Designing a minibinder against ribosomal protein L7Ae

A phenylalanine, flanked in sequence by a glycine and a serine, offers a greasy landmark on the target, ribosomal protein L7Ae from Erysipelothrix. Around it lie other nonpolar side chains, several basic ones and an aspartate. The binder is a 76-residue helical miniprotein that faces this site with helices 1 and 3. All structures and binding outcomes here are computed predictions, not measurements.

Target sequence: MFDKQKMLNTLGLCQRGRKLVYGDELLPAITKNKVYAVVLADNASERTRKQIQDKCNTAGIPVIGGITREELSWSIGMTNRVAVGVSDRGFSKVFKSYLVERGDVVSE

Starting binder: SEDEEEVEEIMIEIVQKMLDLSSDPSPEAVEEVLKLFIKVYKIISENPDLADDYYEAAFEYMAIFLDALAERLEND

Predicted structure:
């Protein structure tokens, strides 16, 4: 069963390992396939969500949701973060497993 | 390659077990993670073709593990 807290803990561990990409570097990293999964807050703006989803679809990168921007930001010790890319294959496979456990697929 | 797939599966398990440590850092949980690292290094040592791809990755995971463990010990 999917556990949101487990996903948030994974984000925290990922940040401690310096395996997250965010801010101005995120979209280039998606385009260049330097990240293997993207976590996107459910309450990011529609424009941001579409932009990230479109880029990830083109790059073949799964998008994981189910958390708010507040939860995402808190989990990595930051403020105002709506999306992060995972730059490590092992961690990205763990994030991908959360989609399977939830049965969620982002089809857009 | 079967050995490469095994290493990758074990490294995923290491991440999962490190998350378990975050919620319950028992000596038994620490031992489980250490056993997984030993298994990875053993496979790599027996299959030098994997060394270029996996020693650095395993080292980085060990560093993450030790950093997280050290922080929890400092809070005792």
């Amino acid at each position: 069963m999917f556990d949101k807290q487990k996903m948030l803990n994974t984000l925290g561990l990922c940040q401690r390992g310096r395996k997250l990409v965010y801010g101005d570097e995120l979209l280039p990293a998606i385009t260049k396939n330097k990240v293997y999964a993207v976590v996107l807050a459910d309450n990011a703006s529609e424009r941001t969500r579409k932009q990230i989803q479109d880029k990830c679809n083109t790059a073949g990168i799964p998008v994981i949701g189910g958390i708010t921007r507040e939860e995402l930001s808190w989990s990595i010790g930051m403020t105002n973060r709506v999306a992060v890319g995972v730059s490590d294959r092992g961690f990205s496979k763990v994030f991908k497993s959360y989609l399977v456990e939830r049965g969620d697929v982002v089809s857009e | 390659s079967e050995d490469e797939e095994e290493v990758e599966e074990i490294m995923i398990e290491i991440v999962q077990k490190m998350l378990d440590l975050s919620s319950d850092p028992s000596p038994e949980a620490v031992e489980e993670v250490l056993k997984l690292f030993i298994k990875v290094y053993k496979i790599i040592s027996e299959n030098p073709d994997l060394a270029d791809d996996y020693y650095e990755a395993a080292f980085e995971y060990m560093a993450i593990f030790l950093d997280a463990l050290a922080e929890r010990l400092e809070n005792d």

Every mutation is in the binder. Each trial is compared with the parent sequence, the best design up to that point.

Trial 1. Binder M18, on helix 1, rests against target L13. Should M18I be considered a gain-of-binding variant? Result: Yes, it is predicted to gain binding, and it joins the parent sequence. I18 touches the same leucine, so no new contact explains the gain. A branched, less flexible side chain may hold that nonpolar contact more steadily.

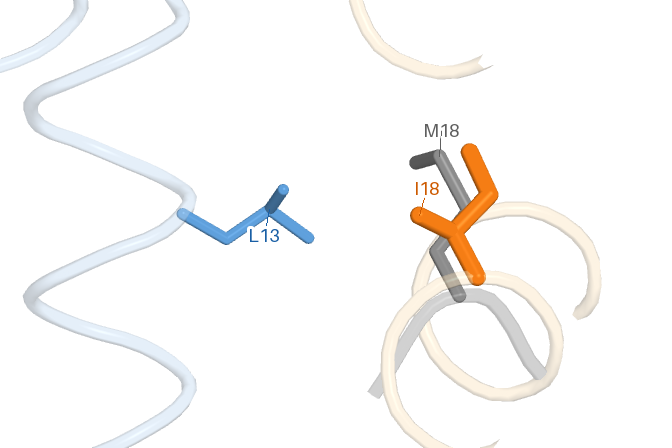
M18I beside target L13, with the old side chain in gray, the new one in orange and target residues in blue. In every panel, a dashed line is a polar contact in that particular model; the text follows the consensus of the predictions, so the two can differ.

Trial 2. Binder D53, on helix 3, has no steady contact with the target. What is the predicted binding consequence of D53E? Result: None. The longer glutamate just reaches target R89, probably too lightly for their opposite charges to matter. The parent sequence keeps D53.

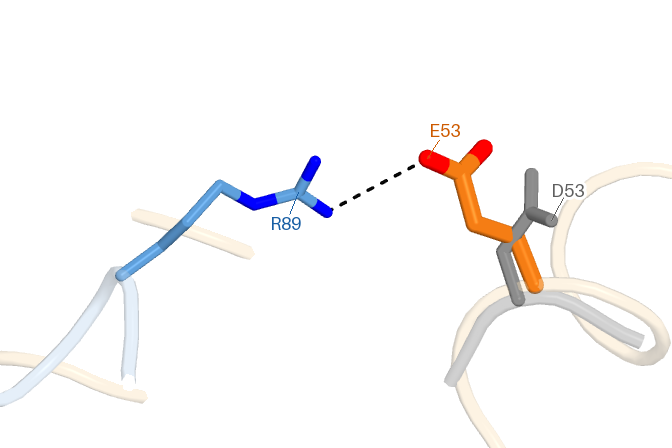
D53E near target R89.

Trial 3. Binder Q16, on helix 1, grazes target V94. Is Q16L worth pursuing for binding? Result: Not for binding, which is predicted to be about unchanged, so Q16 stays. Leucine does settle against the valine, a good chemical match, but extra packing here apparently adds little.

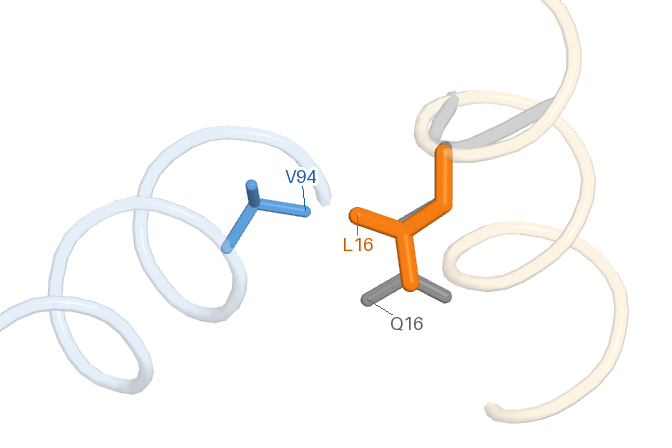
Q16L beside target V94.

Trial 4. Binder E60, on helix 3, forms a salt bridge with target K19. Would E60A disrupt binding to the target? Result: Yes, predicted binding is weaker, and the mutation is dropped. The short, uncharged alanine hardly reaches the lysine. Binder Y61 gains a hydrogen bond to the backbone of target F91, but this seems not to make up for the lost charge pair.

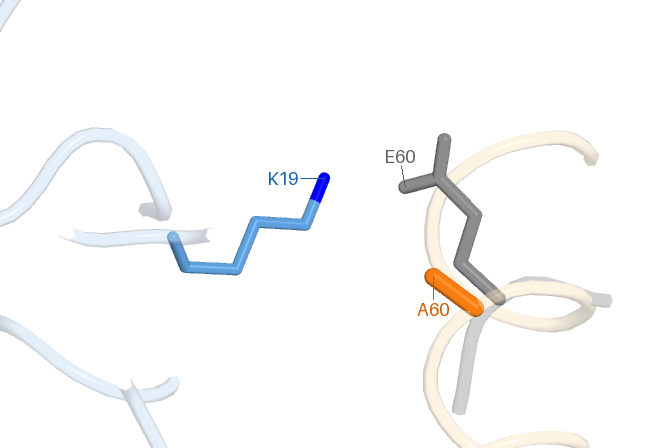
E60A beside target K19.

Trial 5. Binder Y61, on helix 3, hydrogen-bonds to target D88 and lies against both that residue and target F91. If Y61F is introduced, what happens to binding? Result: Predicted binding decreases sharply, and Y61 stays. The variant cannot be placed on the target with confidence. Since phenylalanine lacks only the hydroxyl, the hydrogen bond to the aspartate is probably an important anchor.

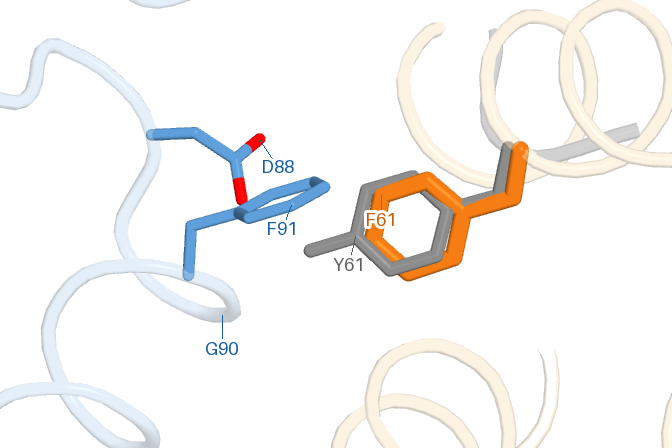
Y61F, laid onto the earlier design's pose, with target D88, G90 and F91.

Trial 6. Neither binder M11, on helix 1, nor binder Y54, on helix 3, touches the target steadily. Should M11Q+Y54W be considered a gain-of-binding variant? Result: No, it is predicted to lose binding, and neither mutation is kept. The new residues also stay clear of the target, so contacts do not explain the loss. The binder's own packing may be disturbed, but either mutation could be responsible.

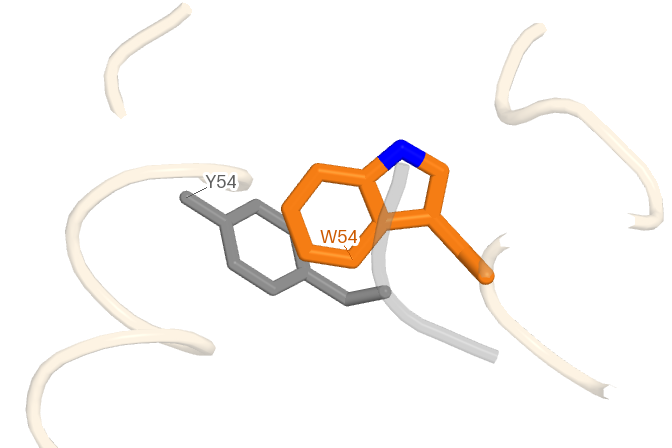
Y54W, with no target residue close enough to be drawn.

Trial 7. Binder E71, on helix 3, makes a salt bridge with target R16. What is the predicted binding consequence of E71D? Result: None. The shorter aspartate keeps the bridge and also leans on the arginine, while binder E8 loses a bridge to target R89. Either acid seems to serve here, and the parent sequence retains E71.

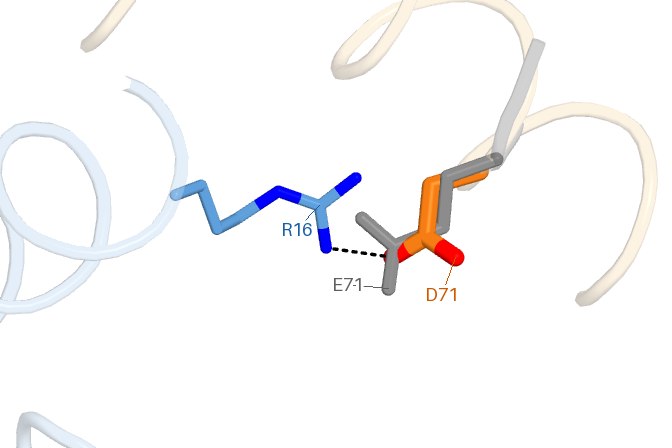
E71D beside target R16.

Trial 8. On helix 1, binder M11 has no lasting target contact, while binder V15 sits against target F91 and V94. Is M11Q+V15I worth pursuing for binding? Result: Not for binding; the prediction is about level, and the pair is left behind. Q11 remains out of contact, I15 additionally reaches target G90, and binder E60 lies close to the like-charged target D88. Both mutations may be tolerated, or their effects may cancel.

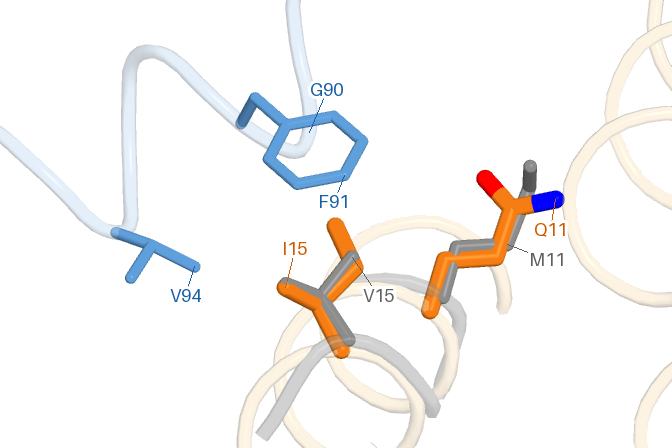
V15I+M11Q with target G90, F91 and V94.

Trial 9. Binder I64, on helix 3, nestles among target L13, G17 and F91. Would I64F disrupt binding to the target? Result: Yes, predicted binding is badly disrupted, so I64 stays. F64 touches target G17, K19 and F91 but not L13, which binder I18 also loses. Binder E60 again sits near the negative charge of target D88. The rigid ring is probably too bulky for this spot and pushes the binder off the leucine.

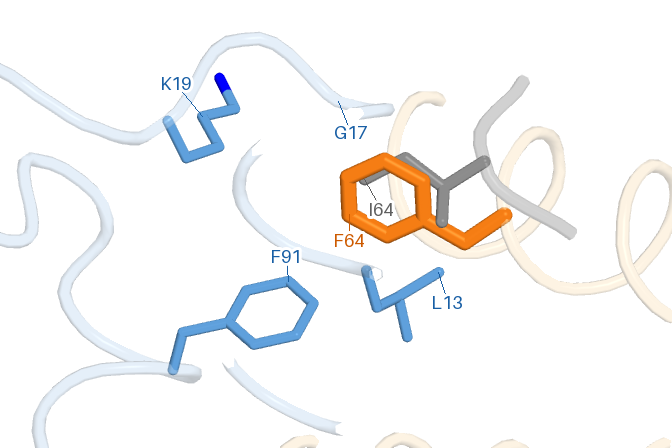
I64F with target L13, G17, K19 and F91.

Trial 10. Binder V15 meets target F91 and V94, and binder I64 meets target L13, G17 and F91. If V15I+I64L is introduced, what happens to binding? Result: Predicted binding increases, and both mutations enter the parent sequence. Each keeps its old partners, with I15 adding target G90 and L64 adding target R16. The two helices plausibly fit more snugly around target F91. Neither mutation is tested alone, so the credit belongs to the pair.

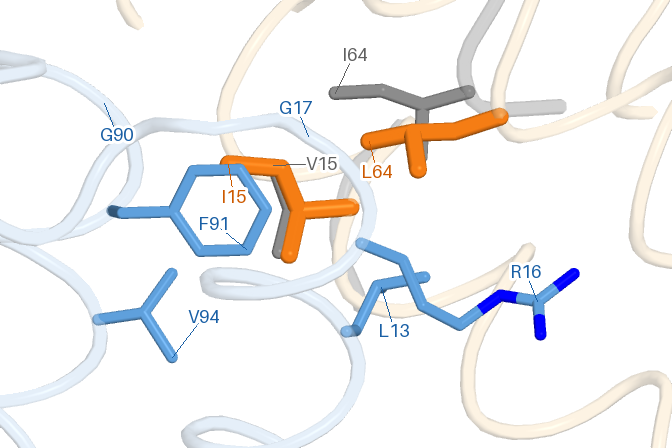
V15I+I64L with target L13, R16, G17, G90, F91 and V94.

Trial 11. Binder I12, on helix 1, lies along target K93. Should I12A be considered a gain-of-binding variant? Result: No, predicted binding is neutral, and I12 remains. Alanine still touches the lysine. Binder E8 gives up its salt bridge to target K93 but packs against target R89, and binder Q16 settles onto target V94. These adjustments may offset the missing bulk.

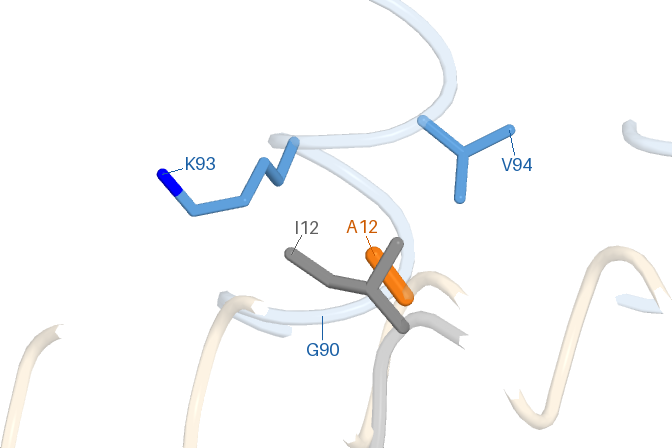
I12A with target G90, K93 and V94.

Trial 12. Binder I15 covers target G90, F91 and V94. What is the predicted binding consequence of I15K? Result: Decline, and a steep one, so the mutation is discarded. No reliable bound arrangement emerges. Lysine would bring a long, charged side chain onto a nonpolar patch near basic target residues, which is likely a mismatch of both shape and chemistry.

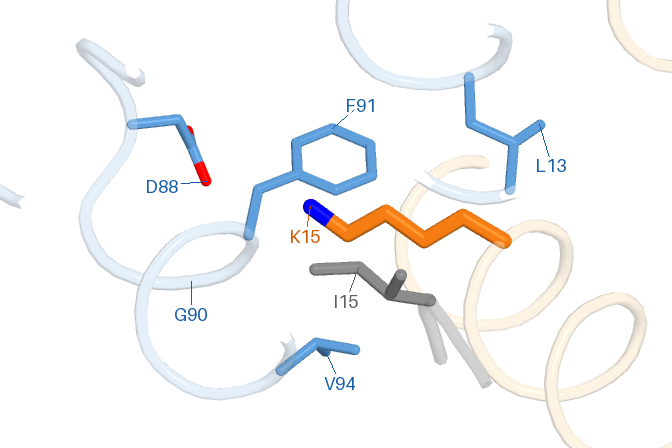
I15K with target L13, D88, G90, F91 and V94.

Trial 13. Binder P25 sits in a loop, without steady target contact. Is P25L worth pursuing for binding? Result: Not for binding, which is expected to stay about the same. Leucine does not engage the target either, consistent with a position outside the interface. The proline is kept.

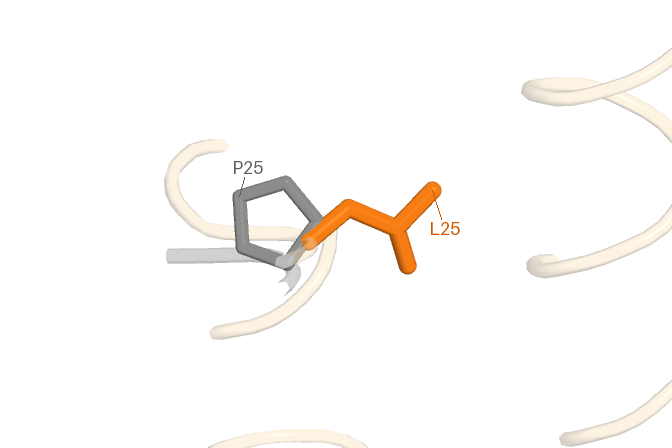
P25L, with no target residue near enough to be drawn.

Trial 14. Binder I15 presses on target G90, F91 and V94. Would I15M disrupt binding to the target? Result: Yes, predicted binding is severely disrupted, and I15 stays. The model finds no convincing placement for the variant. Methionine is nonpolar, so charge cannot be the whole story at this position. Both it and lysine are long and unbranched, suggesting that the patch needs the compact, branched shape of valine or isoleucine.

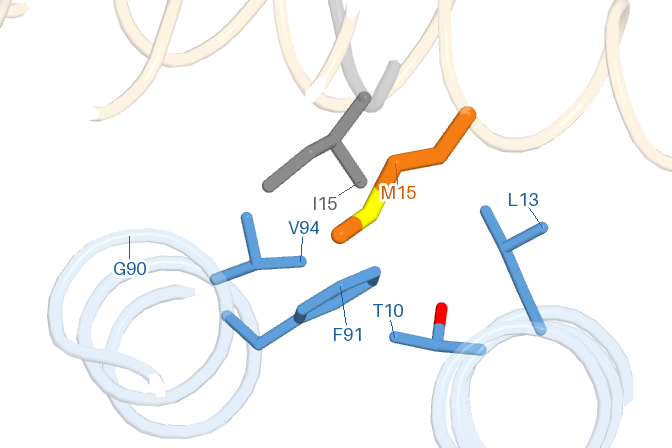
I15M with target T10, L13, G90, F91 and V94.

Trial 15. Binder D67, on helix 3, only brushes target R16 in the current parent sequence. If D67Q is introduced, what happens to binding? Result: Predicted binding stays put, and D67 is retained. Glutamine brushes the arginine just as lightly. The charge may be dispensable because nearby binder E71 can still pair with that residue.

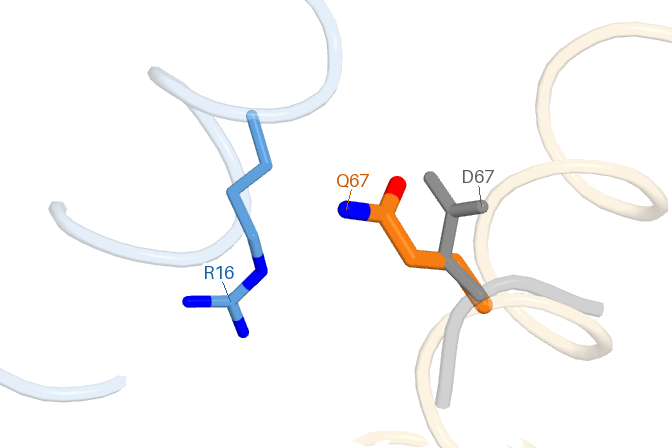
D67Q beside target R16.

Trial 16. Binder L19, on helix 1, fits against target N9, T10 and L13. Should L19F be considered a gain-of-binding variant? Result: No, it is predicted to lose a great deal of binding and is not kept. F19 touches target K6 and N9 but leaves T10 and L13. Binder Y61 also loses its packing on target F91, and binder L64 its packing on target L13. The larger ring probably levers the binder away from the nonpolar center of the site.

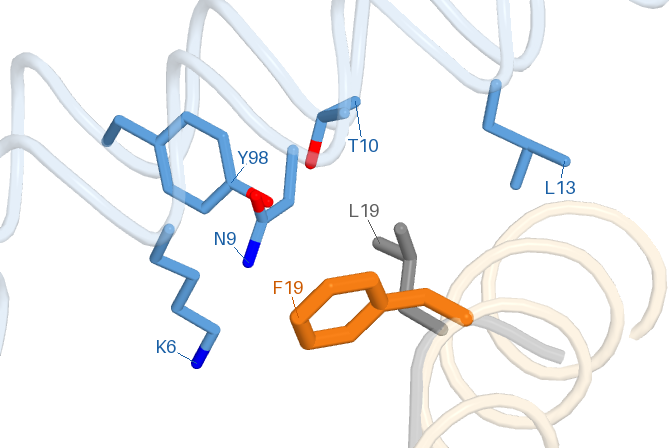
L19F with target K6, N9, T10, L13 and Y98.

Trial 17. Binder A68, on helix 3, makes no steady target contact. What is the predicted binding consequence of A68V? Result: Improvement. The mutation is carried forward. Valine lightly touches target L13 and R16 and may fill a small gap beside them, though such faint contacts only partly explain the gain.

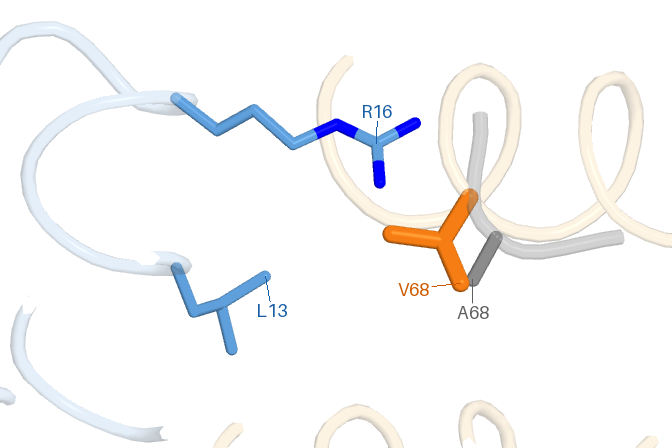
A68V with target L13 and R16.

The best design overall is V15I+M18I+I64L+A68V. It is predicted to bind far better than the starting binder, and its interface is modelled with confidence.

Final binder: SEDEEEVEEIMIEIIQKILDLSSDPSPEAVEEVLKLFIKVYKIISENPDLADDYYEAAFEYMALFLDVLAERLEND

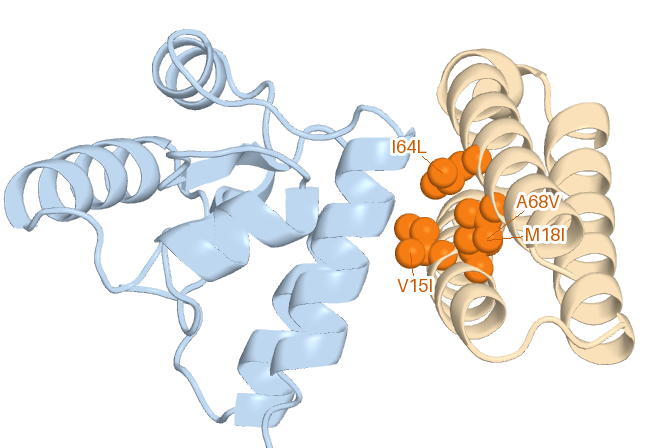
The whole final complex, with the target in pale blue, the binder in pale orange and side chains that differ from the start as orange spheres.

What does this target want from a binder? The predictions favor branched aliphatic side chains over target L13, F91 and V94. In the binder, that means isoleucine at 15 and 18, leucine at 19 and 64, and valine at the edge, at 68. Around this core they favor binder Y61, whose hydroxyl can bond to target D88, and binder E60, paired with target K19.

The other contacts look more forgiving. In the final model, binder D67 and E71 form salt bridges with target R16, binder E8 bridges to target R89 and K93, and binder I12 rests on target K93. The single mutations tried at binder positions 12, 16, 25, 53, 67 and 71 make little predicted difference.

The predictions argue against phenylalanine at binder positions 19 and 64, long unbranched side chains at 15, and removing the hydroxyl at 61 or the acid at 60. In the core, they favor a close fit over added bulk.